Researcher: The target is a DUF3052 domain-containing protein from Nakamurella sp.

Target sequence: MSDVAGYAVAAATRLGLQAGDTVGESGYDEDVDHDLRDAIADLIESELLDDDSDEVLNAVLLWWRDGDGDLTDALINAVPLLAADGVIWLITPKTGLDGYVEPSEVAEATQTAGLAQTTSVNGGPGWMLARLARPKSGKARR

Starting binder: SPSEREARRAYRILKLNYKGEFKRWKERGVSREILIEILEEIKEENPELFGDLEDPETRERLLRRLAELVERLLRRQ

Folding the sequences together gives this model.
């Protein structure tokens, strides 16, 4: 029997994912929100893929804490893994928790990687999710 | 355990920053569990390599030692 927390189901439904989507995962460790991971996997009806898969991904879940290295490089390296309309969900610790990432650092890395943050989702007691996507070509592109 | 936790953290940081090397090891049959065990051994034998892994030179030194031990393992086959 599965016992998935209500906050995790709610957060997963806000990610714009559906059954059959392929979702990669980077930065997994014991501190991730396992209920959130399980809710996402249940929603897409498959396991999360390691980000070294040869599959084209509809989304990449990137668990990132301050101290994990170069966020800009991580974002730049994740983009080629994505389908044309794929996104990165950057998952960082909430304010006040170990590994919290300053918003200015996130904004700078996002812009440098050629991405824009389109929304954020409360991921539960420890994590926030930021949706990072390519800017829409028909609006802001020159 | 604390030592295992430190090795798992090192594994995560190295994999995030050196994805190509970890993909090649996976293709050669080197599992996550094996890599973590080797990192635990490095922590015991060369703890100085577990410095500030946010620093690229520090994590490159740890990666190089890990790669050396992985190659020794693969050649014993």
């Amino acid at each position: 029997m599965s016992d998935v927390a209500g906050y995790a189901v709610a957060a997963a439904t806000r990610l714009g994912l559906q059954a059959g989507d392929t979702v990669g995962e980077s930065g997994y460790d014991e501190d991730v929100d396992h209920d959130l991971r399980d809710a996402i996997a249940d929603l897409i009806e498959s396991e999360l893929l390691d980000d070294d898969s040869d599959e084209v991904l509809n989304a990449v879940l990137l668990w990132w804490r301050d101290g994990d290295g170069d966020l800009t490089d991580a974002l730049i390296n994740a983009v080629p893994l994505l389908a044309a309309d794929g996104v990165i969900w950057l998952i960082t610790p909430k304010t006040g928790l170990d590994g919290y990432v300053e918003p200015s650092e996130v904004a700078e890395a996002t812009q440098t990687a050629g991405l824009a943050q389109t929304t954020s989702v409360n991921g539960g007691p420890g994590w926030m999710l930021a949706r990072l996507a390519r800017p829409k070509s028909g609006k802001a592109r020159r | 355990s604390p030592s295992e936790r430190e090795a798992r953290r090192a594994y995560r940081i190295l994999k995030l920053n050196y994805k190509g090397e970890f993909k090649r090891w996976k293709e050669r049959g080197v599992s996550r569990e094996i890599l973590i065990e080797i990192l635990e051994e490095i922590k015991e034998e060369n703890p100085e390599l577990f410095g500030d892994l946010e620093d690229p030179e520090t994590r490159e030194r740890l990666l190089r030692r890990l790669a050396e031990l992985v190659e020794r393992l693969l050649r014993r086959q």

Modeller: Every structure and binding outcome here is a computed prediction, not a measurement.

Researcher: After R5E/K15L/R59N, does the binder attach better?

Modeller: No, it is predicted to attach far less well, with no reliable pose. In the parent, the starting binder, first-helix Arg5 and Lys15 form salt bridges with target Glu30 and Asp50, while Arg59 grazes target Gly69. Losing positive charge against an acidic surface probably hurts.

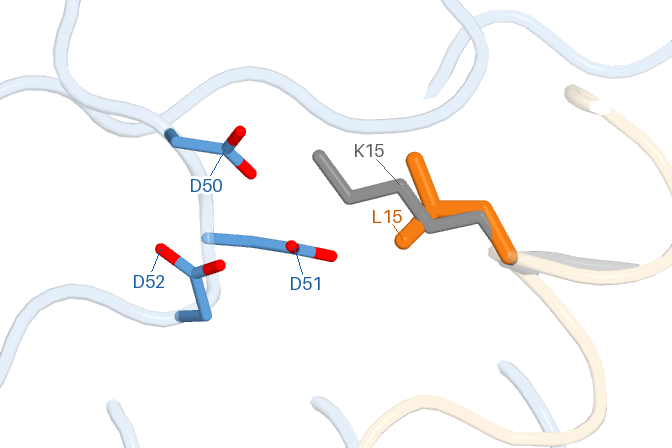
K15L overlaid on the parent's pose near target Asp50, Asp51 and Asp52, with the old side chain gray, the new orange and target residues blue. The close-ups each come from a single predicted structure, whose polar contacts are dashed; a bond that most other predictions lack is treated as absent in the text.

Researcher: Is R12A/K19S/E54S beneficial for engaging the target?

Modeller: No, it is predicted to be highly detrimental. Binder Arg12 bridges target Asp29 and Asp68, and second-helix Lys19 bonds to target Ser26 and Asp51. Their short replacements hardly reach the target, while loop residue 54 stays against target Gly67. Binder Arg9 takes over Arg12's salt bridges, apparently without compensating.

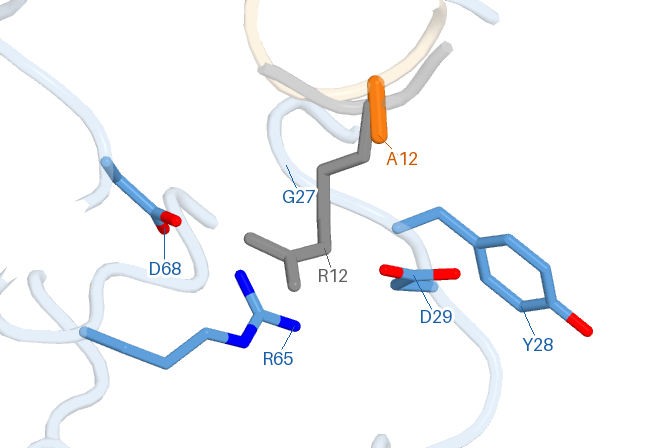
R12A near target Asp29, Arg65 and Asp68.

Researcher: How is binding affected by R12E/K19H?

Modeller: Very negatively in the prediction, which finds no convincing arrangement. Binder Glu12 would face the aspartates that attract arginine, and the mostly neutral His19 is a poor substitute for lysine's charge.

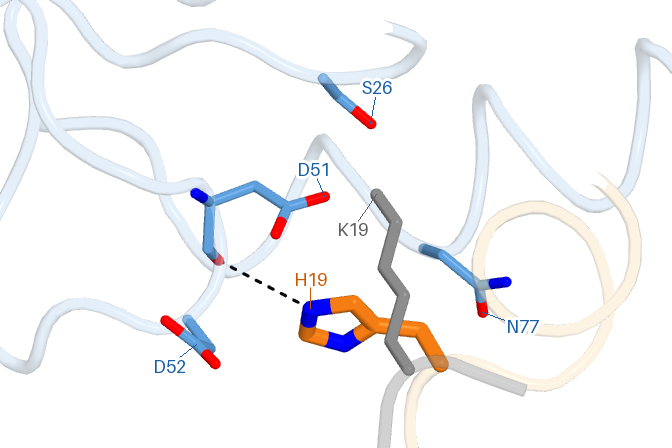
K19H near target Ser26, Asp51 and Asp52.

Researcher: Is complex formation favoured or disfavoured by R12I/L16F?

Modeller: Strongly disfavoured in the model, with placement uncertain. Isoleucine cannot make Arg12's salt bridges, and phenylalanine adds bulk where first-helix Leu16 nestles against target Ser26, Gly27, Trp64 and Asp68. Either could matter.

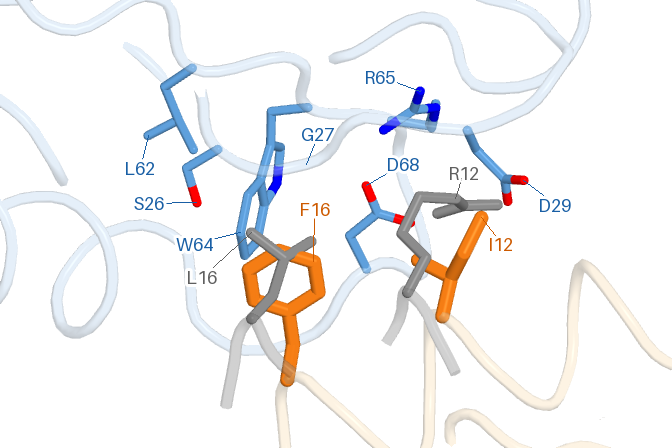
R12I/L16F near target Gly27, Asp29, Trp64 and Asp68.

Researcher: Does the binder attach better with I13W/E54D?

Modeller: No, predicted attachment is much weaker, and no dependable pose emerges. The parent's Ile13 rests on target Asp68, where tryptophan may be too large. Asp54 keeps the loop's charge on a shorter side chain.

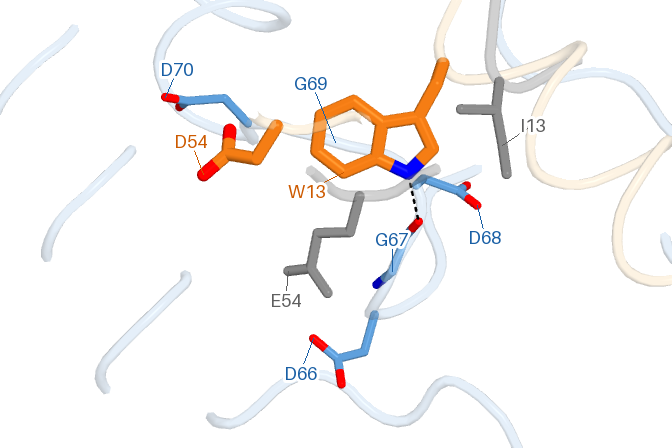
I13W/E54D beside target Asp66 through Asp70.

Researcher: Can R12Q/K15N/R59S be considered beneficial?

Modeller: No, the model finds it very detrimental and cannot place the binder with confidence. These neutral replacements can form hydrogen bonds, but not the parent's salt bridges to target Asp29, Asp68 and Asp50.

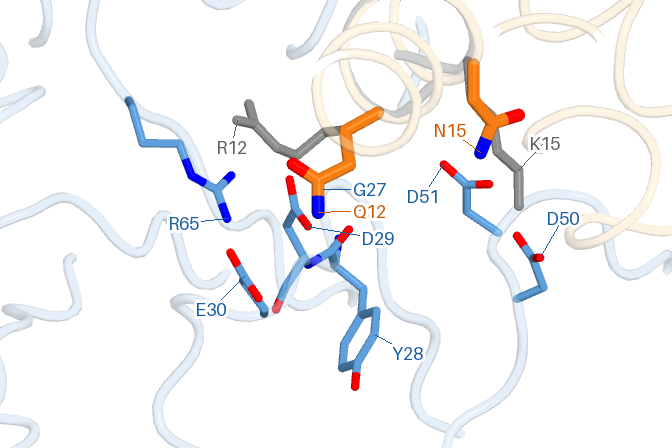
R12Q/K15N overlaid on the parent's pose near target Asp29, Asp50 and Asp51.

Researcher: How does R5K/L16W affect binding?

Modeller: Negatively, by a large predicted margin. Binder Lys5 stays positive but loses target Glu30. Trp16 trades target Gly27, Trp64 and Asp68 for Leu62 and Ala74, and the hydrogen bonds from binder Asn17 and Lys19 disappear. The large ring may unseat its neighbours.

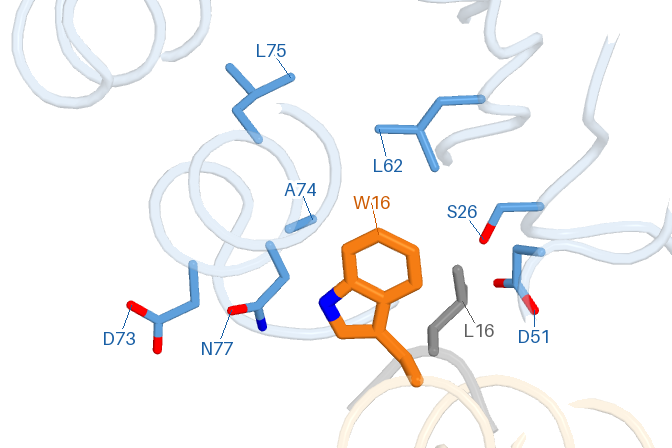
L16W near target Ser26, Leu62 and Ala74.

Researcher: Does R5E/L16Q/N17P favour or disfavour the complex?

Modeller: The prediction disfavours it. Binder Glu5 lets go of target Glu30, polar Gln16 only brushes the surface, and Pro17 loses Asn17's hydrogen bond to the backbone of target Asp68. Their separate effects are unclear.

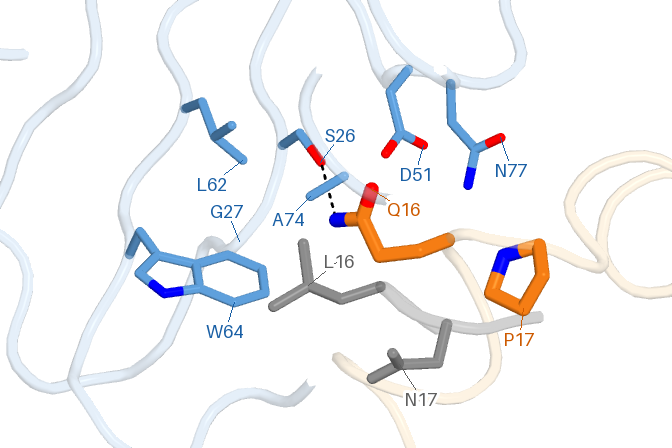
L16Q/N17P near target Ser26, Leu62, Ala74 and Asn77.

Researcher: After K15N/E54D, is attachment any better?

Modeller: Yes, it is predicted to be better, and this variant becomes the parent. Binder Asn15 replaces the salt bridge to target Asp50 with a hydrogen bond to Asp51, while binder Lys26 picks up Asp50. Asp54, still near the like-charged target Asp66, gains a hydrogen bond to target Gly69's backbone. Both swaps appeared in poorer variants, so context seems to matter.

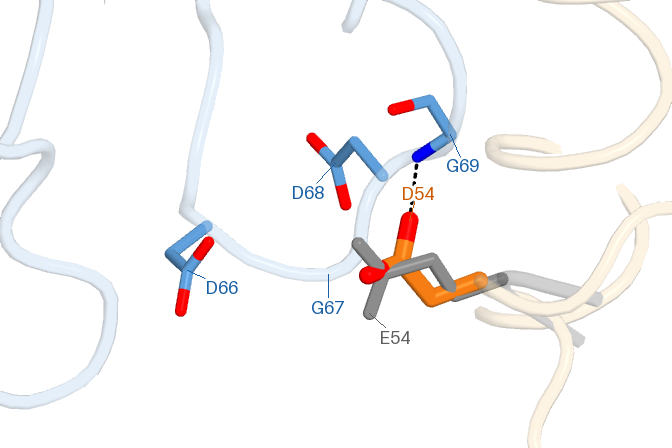
E54D beside target Asp66 through Gly69.

Researcher: Is N17E/R24A/E68R beneficial?

Modeller: No, it is computed to be severely detrimental, without a trustworthy pose. The parent's Asn17 bonds to the backbone of target Asp68 and Asp70, where glutamate could be repelled. Binder Arg24 and Glu68 have no lasting target contacts to lose.

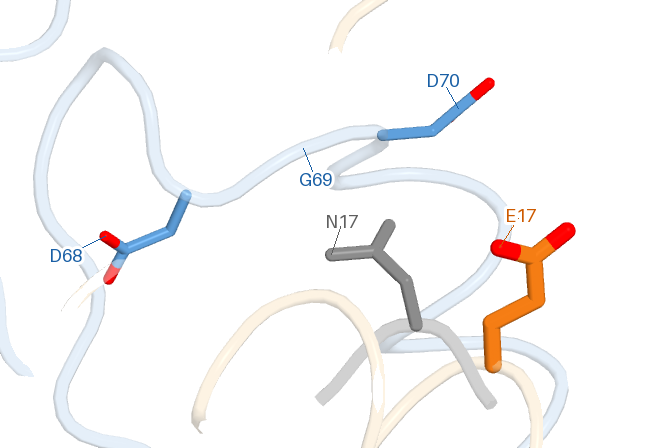
N17E near target Asp68, Gly69 and Asp70.

Researcher: How is binding affected by R5V/R8K/L16F?

Modeller: Very negatively, the model predicts. Binder Val5 loses the salt bridge to target Glu30, though Lys8 keeps its own. Phe16 retains leucine's contacts and adds target Leu62, but binder Asn17 and Lys19 lose hydrogen bonds to target Asp70 and Ser26. Extra packing is no guarantee of improvement.

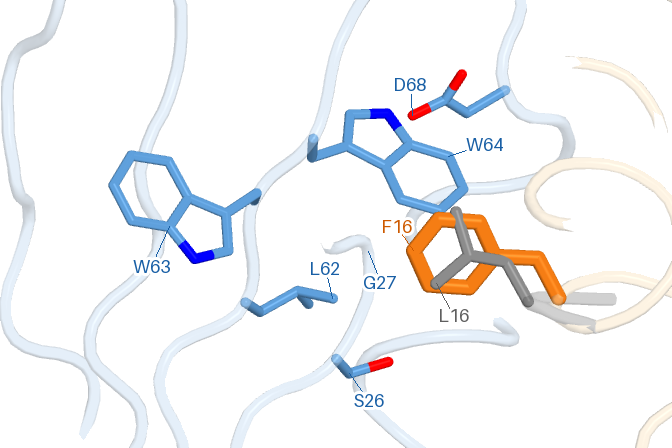
L16F near target Ser26, Leu62 and Trp64.

Researcher: Is the complex favoured by R5H/R8H/D54L?

Modeller: It is heavily disfavoured in the prediction, with no clear binding position. Histidines probably weaken the first helix's attraction to target Glu30, and leucine's side chain cannot hydrogen-bond to target Gly69 as binder Asp54 does.

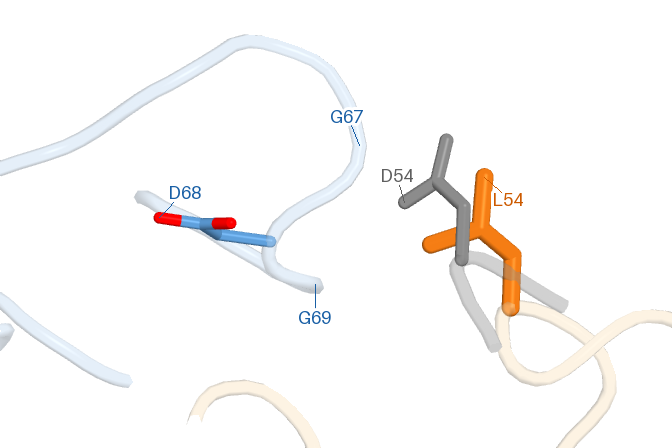
D54L near target Gly67, Asp68 and Gly69.

Researcher: Does R9Y/K19A make the binder attach better?

Modeller: No, modelled attachment is far poorer and its geometry doubtful. The parent's Arg9 only skims target Asp29 and Gly67, though its charge may help. Alanine removes Lys19's means of bonding to target Ser26 and Asp51.

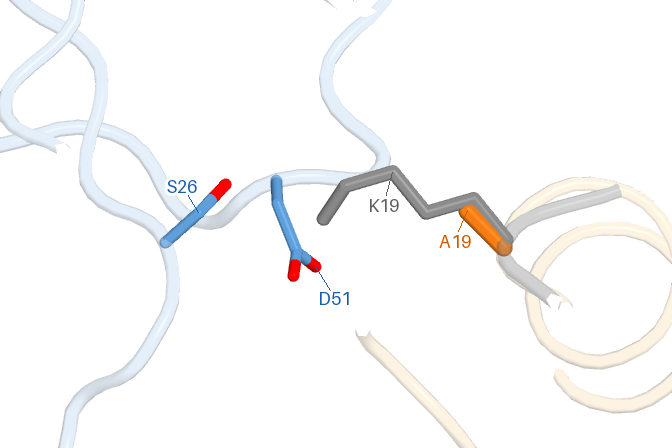
K19A overlaid on the parent's pose near target Ser26 and Asp51.

Researcher: Can N15K/N17P/D54E be regarded as beneficial?

Modeller: Yes, it is predicted to be beneficial, and becomes the parent. The pose shifts: binder Lys15 now bridges target Asp50, Asp51 and Asp52, and Glu54 lies against target Gly69 and Asp70. Binder Leu16 moves over to target Asp51, Asn77 and Ala78. Pro17 gives up asparagine's hydrogen bonds and just grazes target Asn77, so any benefit is probably indirect, perhaps from stiffening the turn between helices.

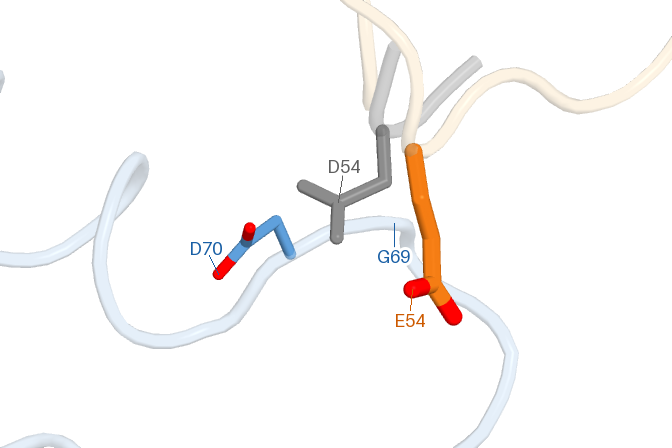
D54E near target Gly69 and Asp70, with the old binder overlaid on the new pose.

Researcher: How does R12W/L16S affect binding?

Modeller: Very negatively in the model, which settles on no credible pose. Tryptophan lacks the charge binder Arg12 offers target Asp29 and Asp68, and serine is probably too small to replace Leu16's packing.

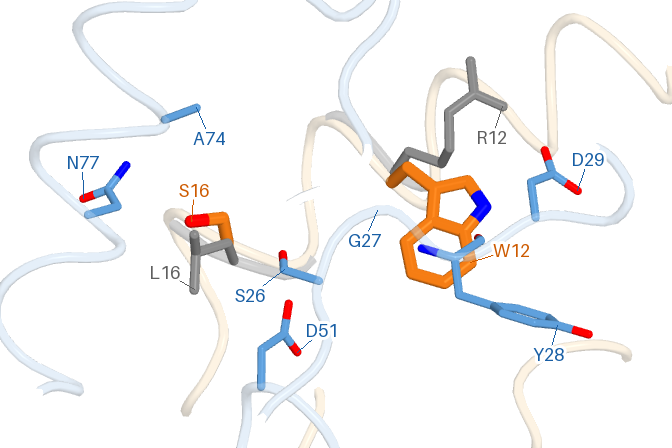
R12W/L16S overlaid on the parent's pose near target Asp29, Asp51 and Asn77.

Researcher: Is complex formation favoured or disfavoured by L16F/P17Q/K23R?

Modeller: Strongly disfavoured, as computed. Binder Phe16 returns to the patch around target Trp64, and Gln17 meets target Asp73. Arg23 still touches target Asp52 but loses lysine's hydrogen bond there and its salt bridge to target Asp54. The parent's seating seems partly undone.

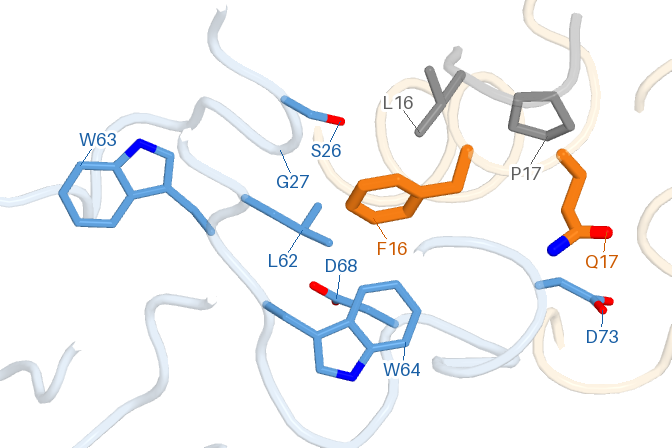
L16F/P17Q near target Ser26, Trp64, Asp68 and Asp73.

Researcher: With I13M/E54R, does the binder attach better?

Modeller: No, it is predicted to attach less well. Binder Met13 keeps isoleucine's contacts with target Asp68 and Gly69, but Arg54 loses target Asp70, and binder Arg59 loses its salt bridge to target Asp73. Added positive charge does not automatically help.

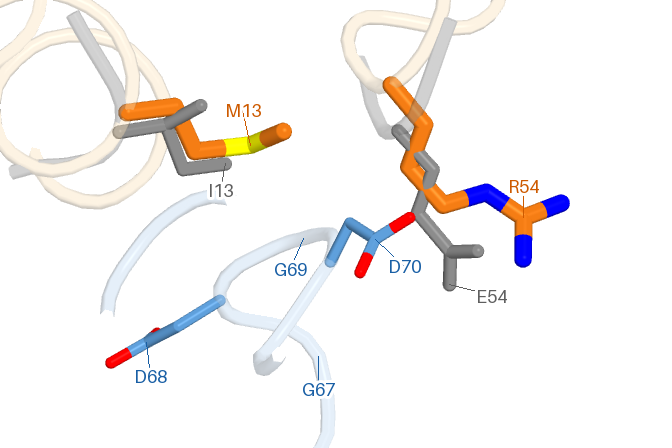
I13M/E54R beside target Gly67 through Asp70.

Researcher: Which design is best overall?

Modeller: The N15K/N17P/D54E variant, whose interface is confidently predicted. Positions 15 and 54 have reverted, so N17P alone separates it from the start and accounts for the net predicted gain.

Final binder: SPSEREARRAYRILKLPYKGEFKRWKERGVSREILIEILEEIKEENPELFGDLEDPETRERLLRRLAELVERLLRRQ

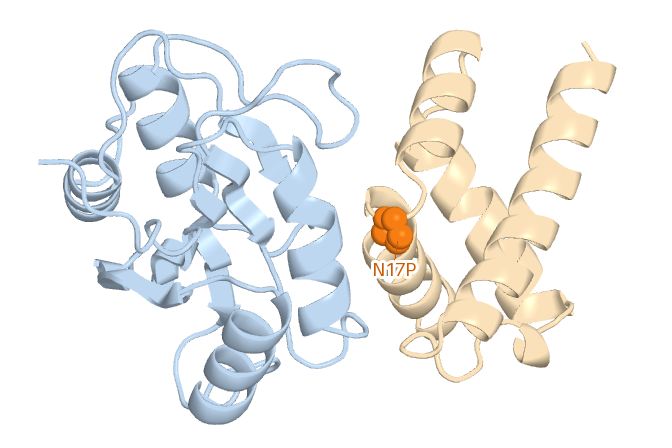
The final complex, with the target pale blue, the binder pale orange and the side chain differing from the start as orange spheres.

Researcher: What does this target want from a binder?

Modeller: The predictions favour well-placed positive charges. Binder Arg12 pairs with target Asp29 and Asp68, while Arg8 and Arg32 also reach Asp29. Binder Lys15, Lys23 and Lys26 cover the acidic loop from target Asp50 to Asp54, and Arg59 meets target Asp73. For packing, they favour the binder's medium-sized hydrophobic Ile13 and Leu16, with long Lys19 against target Asp52 and Leu81. Proline suits binder position 17, and an acidic side chain suits position 54.

They argue against removing the charge at binder positions 12 or 19, putting aromatic rings at 13 or 16, or making 16 polar. Those swaps always came with others, so each warning is an inference.